Mutations in a nanobody designed against a Nocardioides YybH family protein

The target is a YybH family protein from Nocardioides, possibly a single domain of it.

Target sequence: MNDLPDTEQSAVAAVSLAWKAAYNARDVEAVAALYNDDAVLSVPGMPHLQGRGAIADFFRARIELAAGADLRVEDVPLGPVVVSGDLAWQWQTFEMVHGTKGVVGNGALCTLFRRVSGSWLIAGDISNLAEPRVDLYAHVAALP

Starting nanobody, numbered sequentially along the chain: EVQLVESGGGLVQAGGSLRLSCVASGIILRLMQVAWYRQPPGNERDWVATIIGTLTFYADSVKGRFTVSRDNAKNTLYLQMNSLEPEDTATYYCWDFFLNIWGQGTLVTVSS

Structure prediction before any mutation:
């Protein structure tokens, strides 16, 4: 792909950063606002979720659990943002990080983006989990 | 040590009911995203149901027949299985998303 502008790559990367910031701030509405109306989310252990409403409901539940278990997410680019016209994608790794116990899980995700009315939004989100690291981080949701 | 232990499997006639349990130790189950999977003999594991907070999701093949629930006082996840069919025969596993850990499974056999 030639002729991809650096400003569009930066704009797409900013969406990924905004997602992480919103998630870690426990801001469900801000997370949901980064998705297209017809976006698709595919997460391990779930059916595919379609539409911003269903995605918001899922993240409301996920964020509540993450907050209660003292978990944050960290995302690290696995490759560059690729932009082609009004479509883009980015591969990332993610880590689930406990406030005092460090990294307790990880995986990879691919995020698909669509530019709509001058703004980049997430059109789709696909993730998986790495092999278990139970022996290292088994106490994430510690006993009461 | 964190463990998930399934129980409640057994032999049941078609049309019958069975309740599976998944007892968690070393973690607080209500703070987890937990799913039930099943592995029919000679086949791959199939997703059955997930609970996250108060949200529940079911595979199309079990909707209306299976119900997932949680007892926080006992730190236990349940799968209530009604109107069982021979095709429900499988080893049933519980799985935690955050730690990506599995129980050892409990066998359900549905006879015709």
């Amino acid at each position: 792909m030639n002729d991809l502008p650096d400003t569009e790559q930066s704009a797409v990367a900013a969406v990924s950063l905004a997602w992480k910031a919103a998630y870690n701030a426990r801001d469900v509405e801000a997370v949901a606002a980064l998705y297209n109306d017809d976006a698709v989310l595919s997460v391990p252990g779930m059916p595919h979720l379609q539409g911003r409403g269903a995605i918001a409901d899922f993240f409301r539940a996920r964020i509540e659990l993450a907050a209660g278990a003292d978990l944050r997410v960290e995302d690290v680019p696995l490759g560059p943002v690729v932009v082609s016209g009004d479509l883009a994608w980015q591969w990332q790794t993610f880590e689930m990080v406990h406030g005092t116990k460090g990294v307790v899980g990880n995986g990879a995700l691919c995020t698909l983006f669509r530019r709509v009315s001058g703004s980049w939004l997430i059109a789709g989100d696909i993730s998986n989990l790495a092999e278990p690291r139970v022996d290292l981080y088994a106490h994430v949701a510690a006993l009461p | 040590e964190v463990q998930l232990v399934e129980s409640g499997g057994g032999l049941v006639q078609a049309g019958g009911s069975l309740r599976l349990s998944c007892v968690a130790s070393g973690i607080i189950l209500r703070l987890m995203q937990v799913a039930w999977y099943r592995q029919p003999p000679g086949n791959e594991r199939d997703w059955v149901a997930t609970i996250i907070g108060t949200l529940t999701f079911y595979a199309d093949s079990v909707k209306g027949r299976f119900t997932v629930s949680r007892d926080n006082a006992k730190n236990t996840l349940y799968l209530q299985m009604n109107s069982l069919e021979p095709e429900d025969t499988a080893t049933y596993y519980c799985w935690d998303f955050f730690l990506n850990i599995w129980g050892q499974g409990t066998l359900v056999t549905v006879s015709s």

All structures and effects described here are computed predictions, evaluated at the binding interface rather than measured.

When I52V+F97Y is introduced into the starting nanobody, the predicted complex is tighter. In CDR2, binder I52 lies against target F58, A61, R62 and L65, whereas the shorter valine reaches only A61. In CDR3, tyrosine preserves the contacts of binder F97 with target P44, R62 and L129 but gives up V43. Binder I101 also picks up target Y137. The added hydroxyl may suit the polar surroundings of target R62, although the contacts do not clearly explain the gain. Both mutations are kept, and this design becomes the template, the best so far and the basis for the next step.

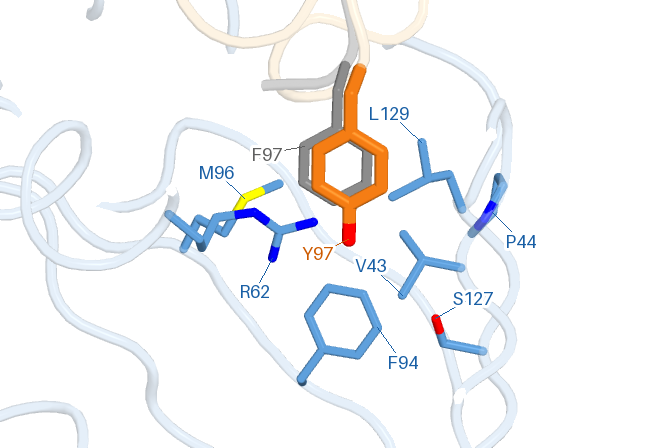
F97Y near target P44, R62 and L129, with the old side chain gray, the new one orange and target residues blue. Dashes in these pictures mark polar contacts in a single prediction; the text goes by what most predictions agree on, which may be fewer bonds.

The outcome of F57A+F98M is a large predicted loss of binding. In the template, binder F57 in CDR2 covers the target loop residues M46, P47 and L49, while binder F98 in CDR3 meets target R62, L71 and M96. The variant cannot be docked with confidence. Removing aromatic rings from two separate patches plausibly costs too much packing, and the template stays as it is.

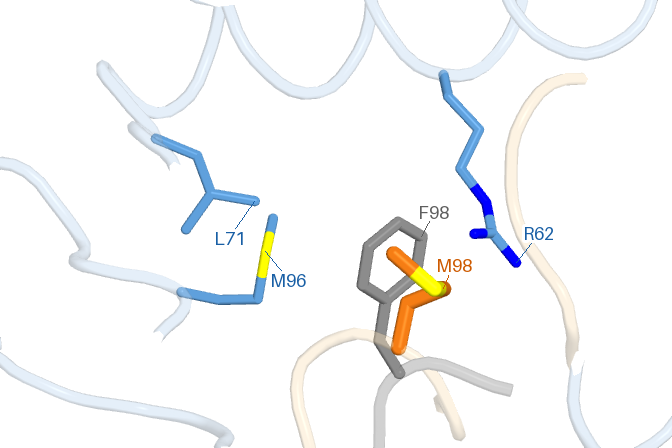
F98M with target R62, L71 and M96.

L29V+L55I seems to hurt predicted binding and is dropped. Binder position 29 in CDR1 has no stable contact with the target as either residue, and position 55 in CDR2 rests on target A61 as both leucine and isoleucine. These contacts leave the decline unexplained.

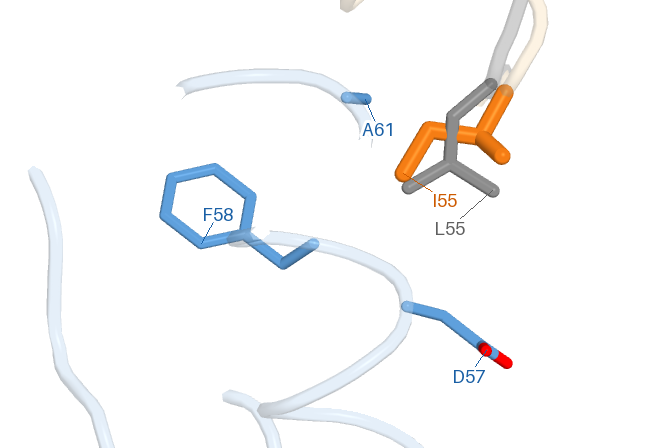
L55I beside target D57, F58 and A61.

With W95L+L99M, the modelled complex is much weaker. Binder W95 in CDR3 spreads its indole over target P44, G45 and L129, and binder L99 in the same loop touches target Y137 and V140. No reliable placement emerges for the variant, which is discarded. Leucine may be too small to replace the broad tryptophan ring, though the methionine could also contribute.

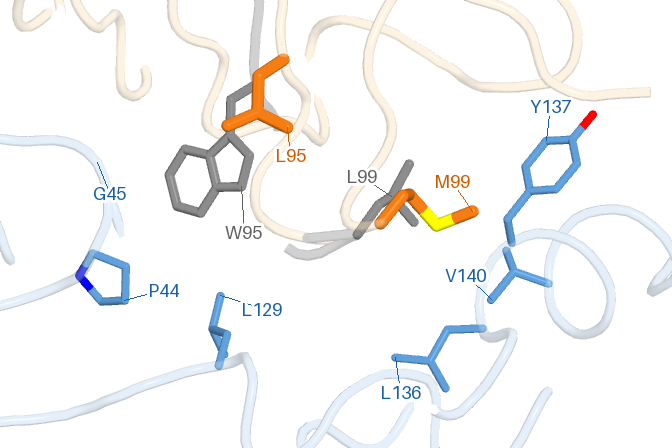
W95L+L99M with target P44, G45, L129, Y137 and V140.

Q33E+L99Y results in a predicted gain in binding. Binder Q33 in CDR1 hydrogen-bonds to target R62, and glutamate turns this into a salt bridge while also packing against target F58. Binder position 99 leaves target Y137 and V140, with the tyrosine instead hydrogen-bonding to K101 and resting on V104. Charge pairing and the new hydrogen bond apparently outweigh the packing lost between binder T50 and target M46 and between binder F57 and target L49. The two contributions cannot be separated, and both mutations enter the template.

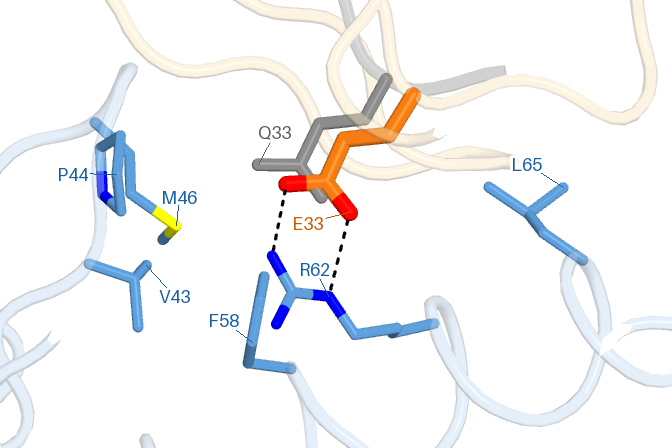
Q33E among target P44, M46, F58 and R62.

Y97D+F98L appears to hurt predicted binding severely. In the updated template, binder Y97 hydrogen-bonds to target R62 and packs against it along with P44, M96 and L129. Binder F98 contacts target R62, L65, A66, L71 and M96. The variant has no dependable binding geometry and is set aside. Aspartate could in principle pair with the arginine, but these smaller side chains probably cannot fill the largely nonpolar space the rings occupy.

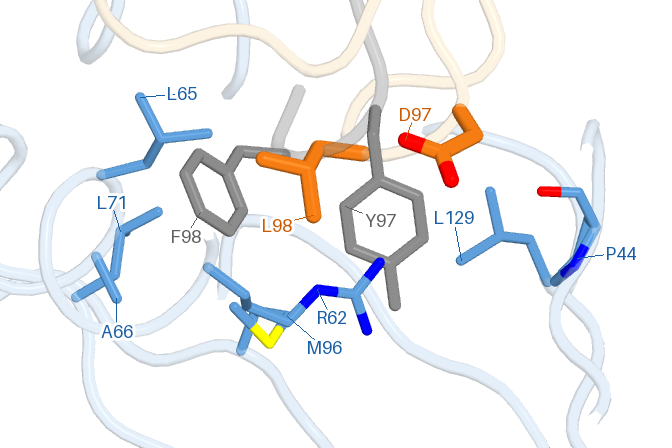
Y97D+F98L with target P44, R62, L65, L71, M96 and L129.

Introducing T50I+V52M makes the computed complex much weaker, so neither mutation is retained. Binder T50 in CDR2 hydrogen-bonds to the backbone of target G45, and isoleucine, lacking a hydroxyl, trades that bond for contact with target M46. Methionine at binder position 52 adds target R62 to the F58 and A61 that valine now touches, while binder E33 loses target F58. The extra nonpolar bulk may compensate poorly for the hydrogen bond, or may crowd the glutamate.

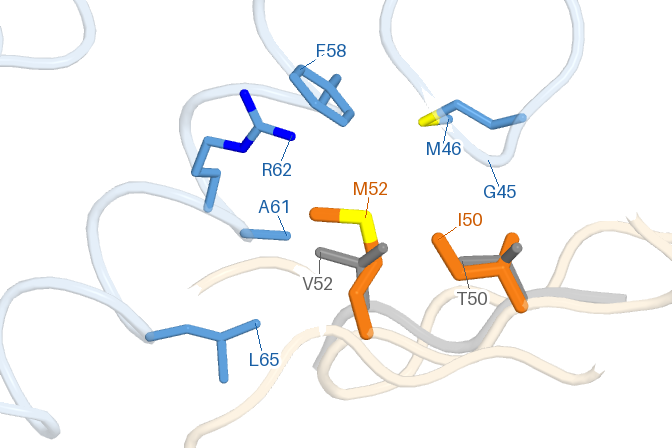
T50I+V52M near target G45, M46, F58, A61 and R62.

The outcome of F98R+Y99F is a steep drop in predicted binding. The nanobody adopts a different pose, in which binder R98 hydrogen-bonds to target Q9 and lies against Q9, S10 and A13, and binder F99 has no lasting contact. A positive charge is presumably ill suited to the original site of F98, which is hydrophobic and bordered by target R62. The template is unchanged.

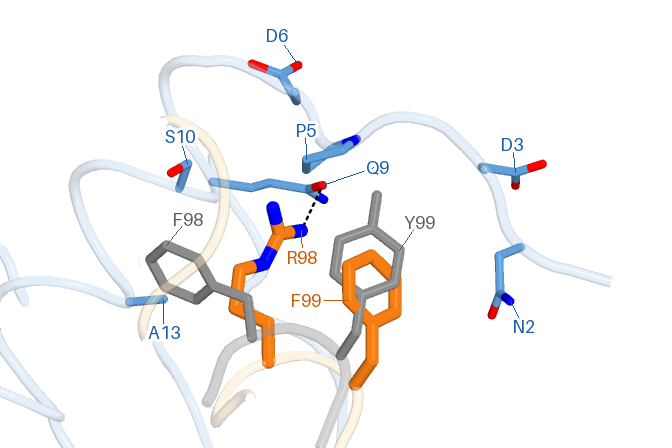
F98R+Y99F with target D6, Q9, S10 and A13, the template superimposed on the variant's pose.

E33F+W95I seems very harmful to predicted binding and is not adopted. Phenylalanine at binder position 33 cannot form the salt bridge with target R62, and isoleucine offers far less surface than binder W95 to target P44, G45 and L129. The variant finds no well-defined position on the target, and either change could be responsible.

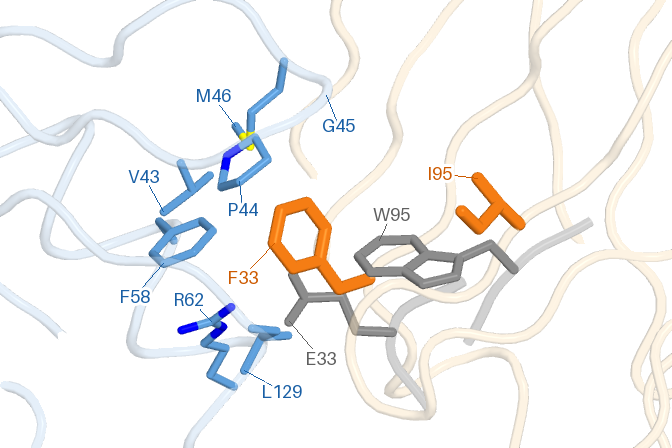
E33F+W95I with target P44, G45, F58, R62 and L129.

When W95N+F98W is introduced, the predicted complex is far weaker and the pose shifts. Binder N95 makes no consistent contact. Binder W98 retains target R62 and M96 but misses L65, A66 and L71, and binder Y97 loses its hydrogen bond to R62. A tryptophan at position 98 thus does not appear to make up for removing the one at 95, and both mutations are rejected.

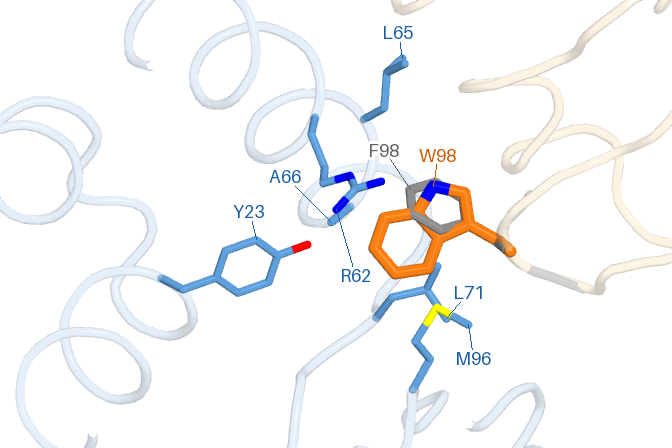
F98W among target R62, L65, A66, L71 and M96.

F98S+Y99F leads to a predicted loss of binding and is not carried forward. Binder S98 only grazes target L71, M96, V104 and G105, leaving the phenylalanine's site largely unfilled. Binder F99 packs against target K101 and V104 but cannot hydrogen-bond to the lysine, and the bond from binder Y97 to target R62 also disappears. The loss is smaller than for F98R+Y99F, which differs only at position 98, so serine is better tolerated there than arginine in this background.

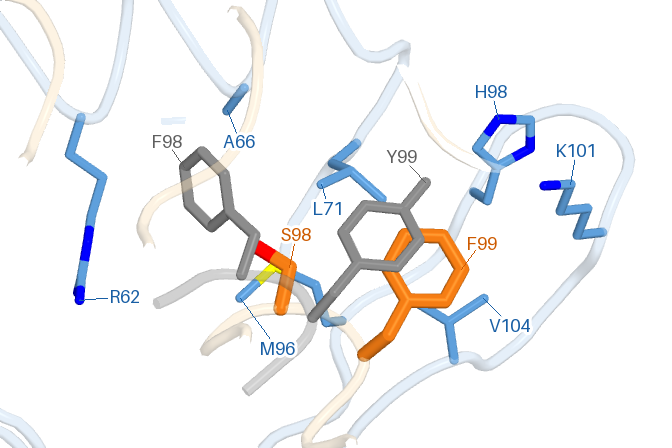
F98S+Y99F with target R62, L71, M96, K101 and V104.

F57H+Y99I appears to damage predicted binding greatly, and the template stands. Histidine at binder position 57 still touches target M46 and P47, though with a smaller, more polar ring. Binder I99 abandons target K101 and V104 for Y137, a partner of the original leucine. The hydrogen bond from binder framework residue Y37 to the target G45 backbone is also lost, suggesting that the disturbance spreads beyond the mutated sites.

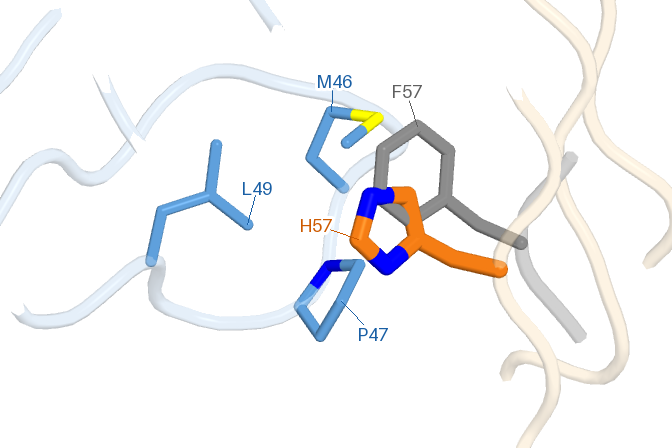
F57H beside target M46, P47 and L49.

With L55I+Y99R, the modelled complex is much weaker, and the pair is discarded. Binder I55 keeps target A61 and adds D57. Binder R99 merely brushes target V104 and makes no bond to K101, whose positive charge may repel it. L55I also features in an earlier decline, so the arginine cannot be assigned the whole effect.

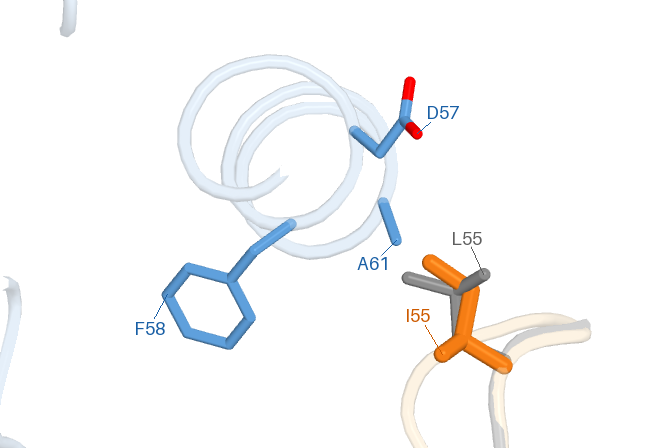
L55I with target D57, F58 and A61.

The outcome of L31N+L55G is a large loss of computed binding. Binder L31 in CDR1 packs against target G68 and A69, whereas asparagine retains only A69. Binder G55, with no side chain, scarcely reaches target A61 and E64. The backbone of binder T54 gains a hydrogen bond to target E64, but binder V52 loses target F58 and binder F57 loses target P47. The leucines may help seat their loops against the target, and both are retained.

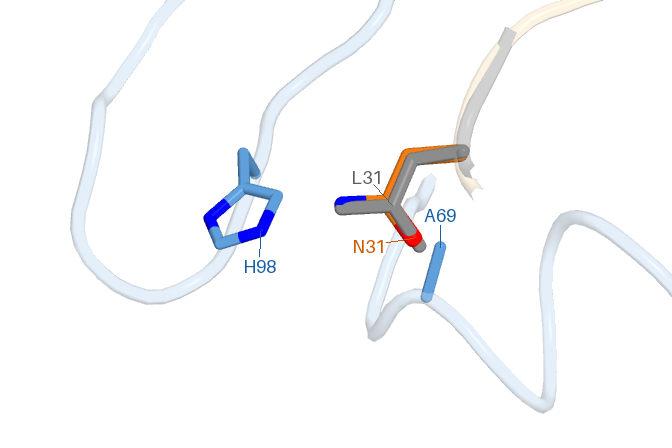
L31N near target A69 and H98, the template superimposed on the variant's pose.

E33Q+W95I seems to hurt predicted binding badly and is dropped. Binder Q33 replaces the salt bridge with hydrogen bonds to target R62 and the P44 backbone, while binder I95 holds no stable contact. The pose shifts, detaching binder L31 from target G68 and A69 and breaking the bond from binder Y37 to target G45. Because glutamine is compatible with the original pose in the starting nanobody, the missing tryptophan is the likelier cause.

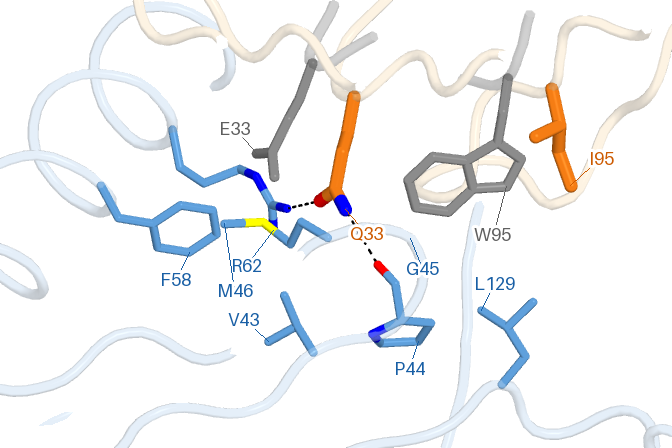
E33Q+W95I with target P44, G45, F58, R62 and L129.

Introducing L31I+Y97R gives a far weaker predicted complex, and the template is kept. Binder I31 loses target G68 and A69 and only skims L65. Binder R97 still packs against target P44, but it places a positive charge close to target R62, where tyrosine makes a hydrogen bond. Repulsion is a plausible cause, accompanied by the loss of binder Y37 and W95 interactions with target G45.

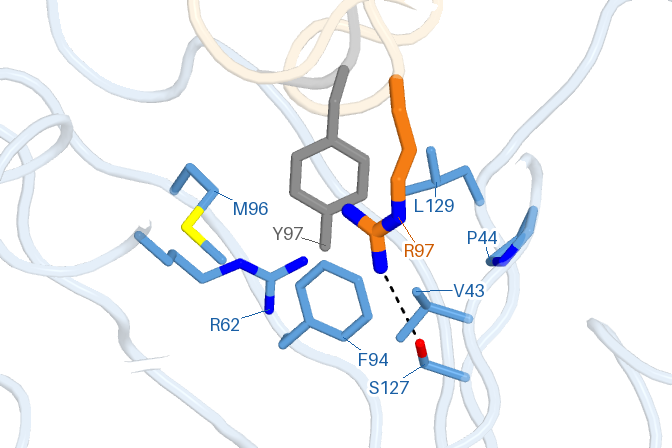
Y97R among target P44, R62, M96 and L129.

The best design overall carries Q33E+I52V+F97Y+L99Y. Its interface is modelled with confidence, and its predicted binding is far better than that of the starting nanobody.

Final sequence: EVQLVESGGGLVQAGGSLRLSCVASGIILRLMEVAWYRQPPGNERDWVATIVGTLTFYADSVKGRFTVSRDNAKNTLYLQMNSLEPEDTATYYCWDYFYNIWGQGTLVTVSS

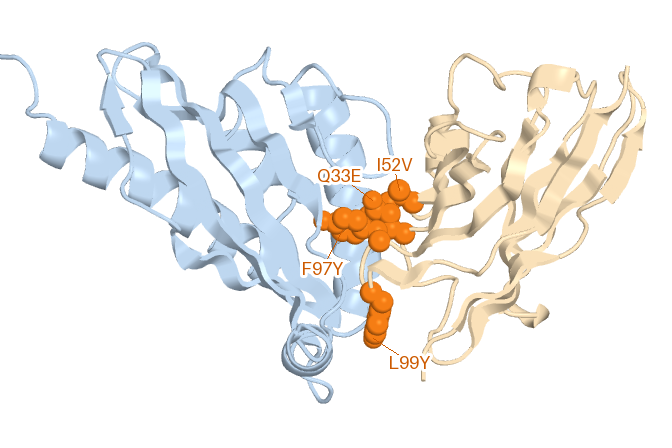
The final complex, with the target pale blue, the binder pale orange and side chains that differ from the start as orange spheres.

The predictions favor a binder that surrounds target R62 with complementary chemistry: an acidic residue at binder position 33, a hydrogen-bonding tyrosine at 97 and a phenylalanine at 98 that also covers target L65, A66, L71 and M96. The target loop from P44 to P47 is the other main anchor. Binder W95, W47 and F57 supply aromatic surfaces to it, while binder Y37, W47 and T50 hydrogen-bond to its G45 backbone. Toward the edges, the models favor binder tyrosine 99 against target K101 and V104, leucines at binder 31 and 55, and a compact valine at binder 52 against target F58 and A61. Binder N100, never varied, bonds to the backbone of target A130.

The predictions disfavor replacing binder W95, F57, Y97 or F98 with smaller side chains, removing the hydroxyl at binder 50 or 99, and placing arginine at binder 97 to 99 near target R62 or K101. Since every step changes two residues, these preferences are inferences, best supported at binder positions 95 and 98, where several different replacements all accompany weaker predicted binding.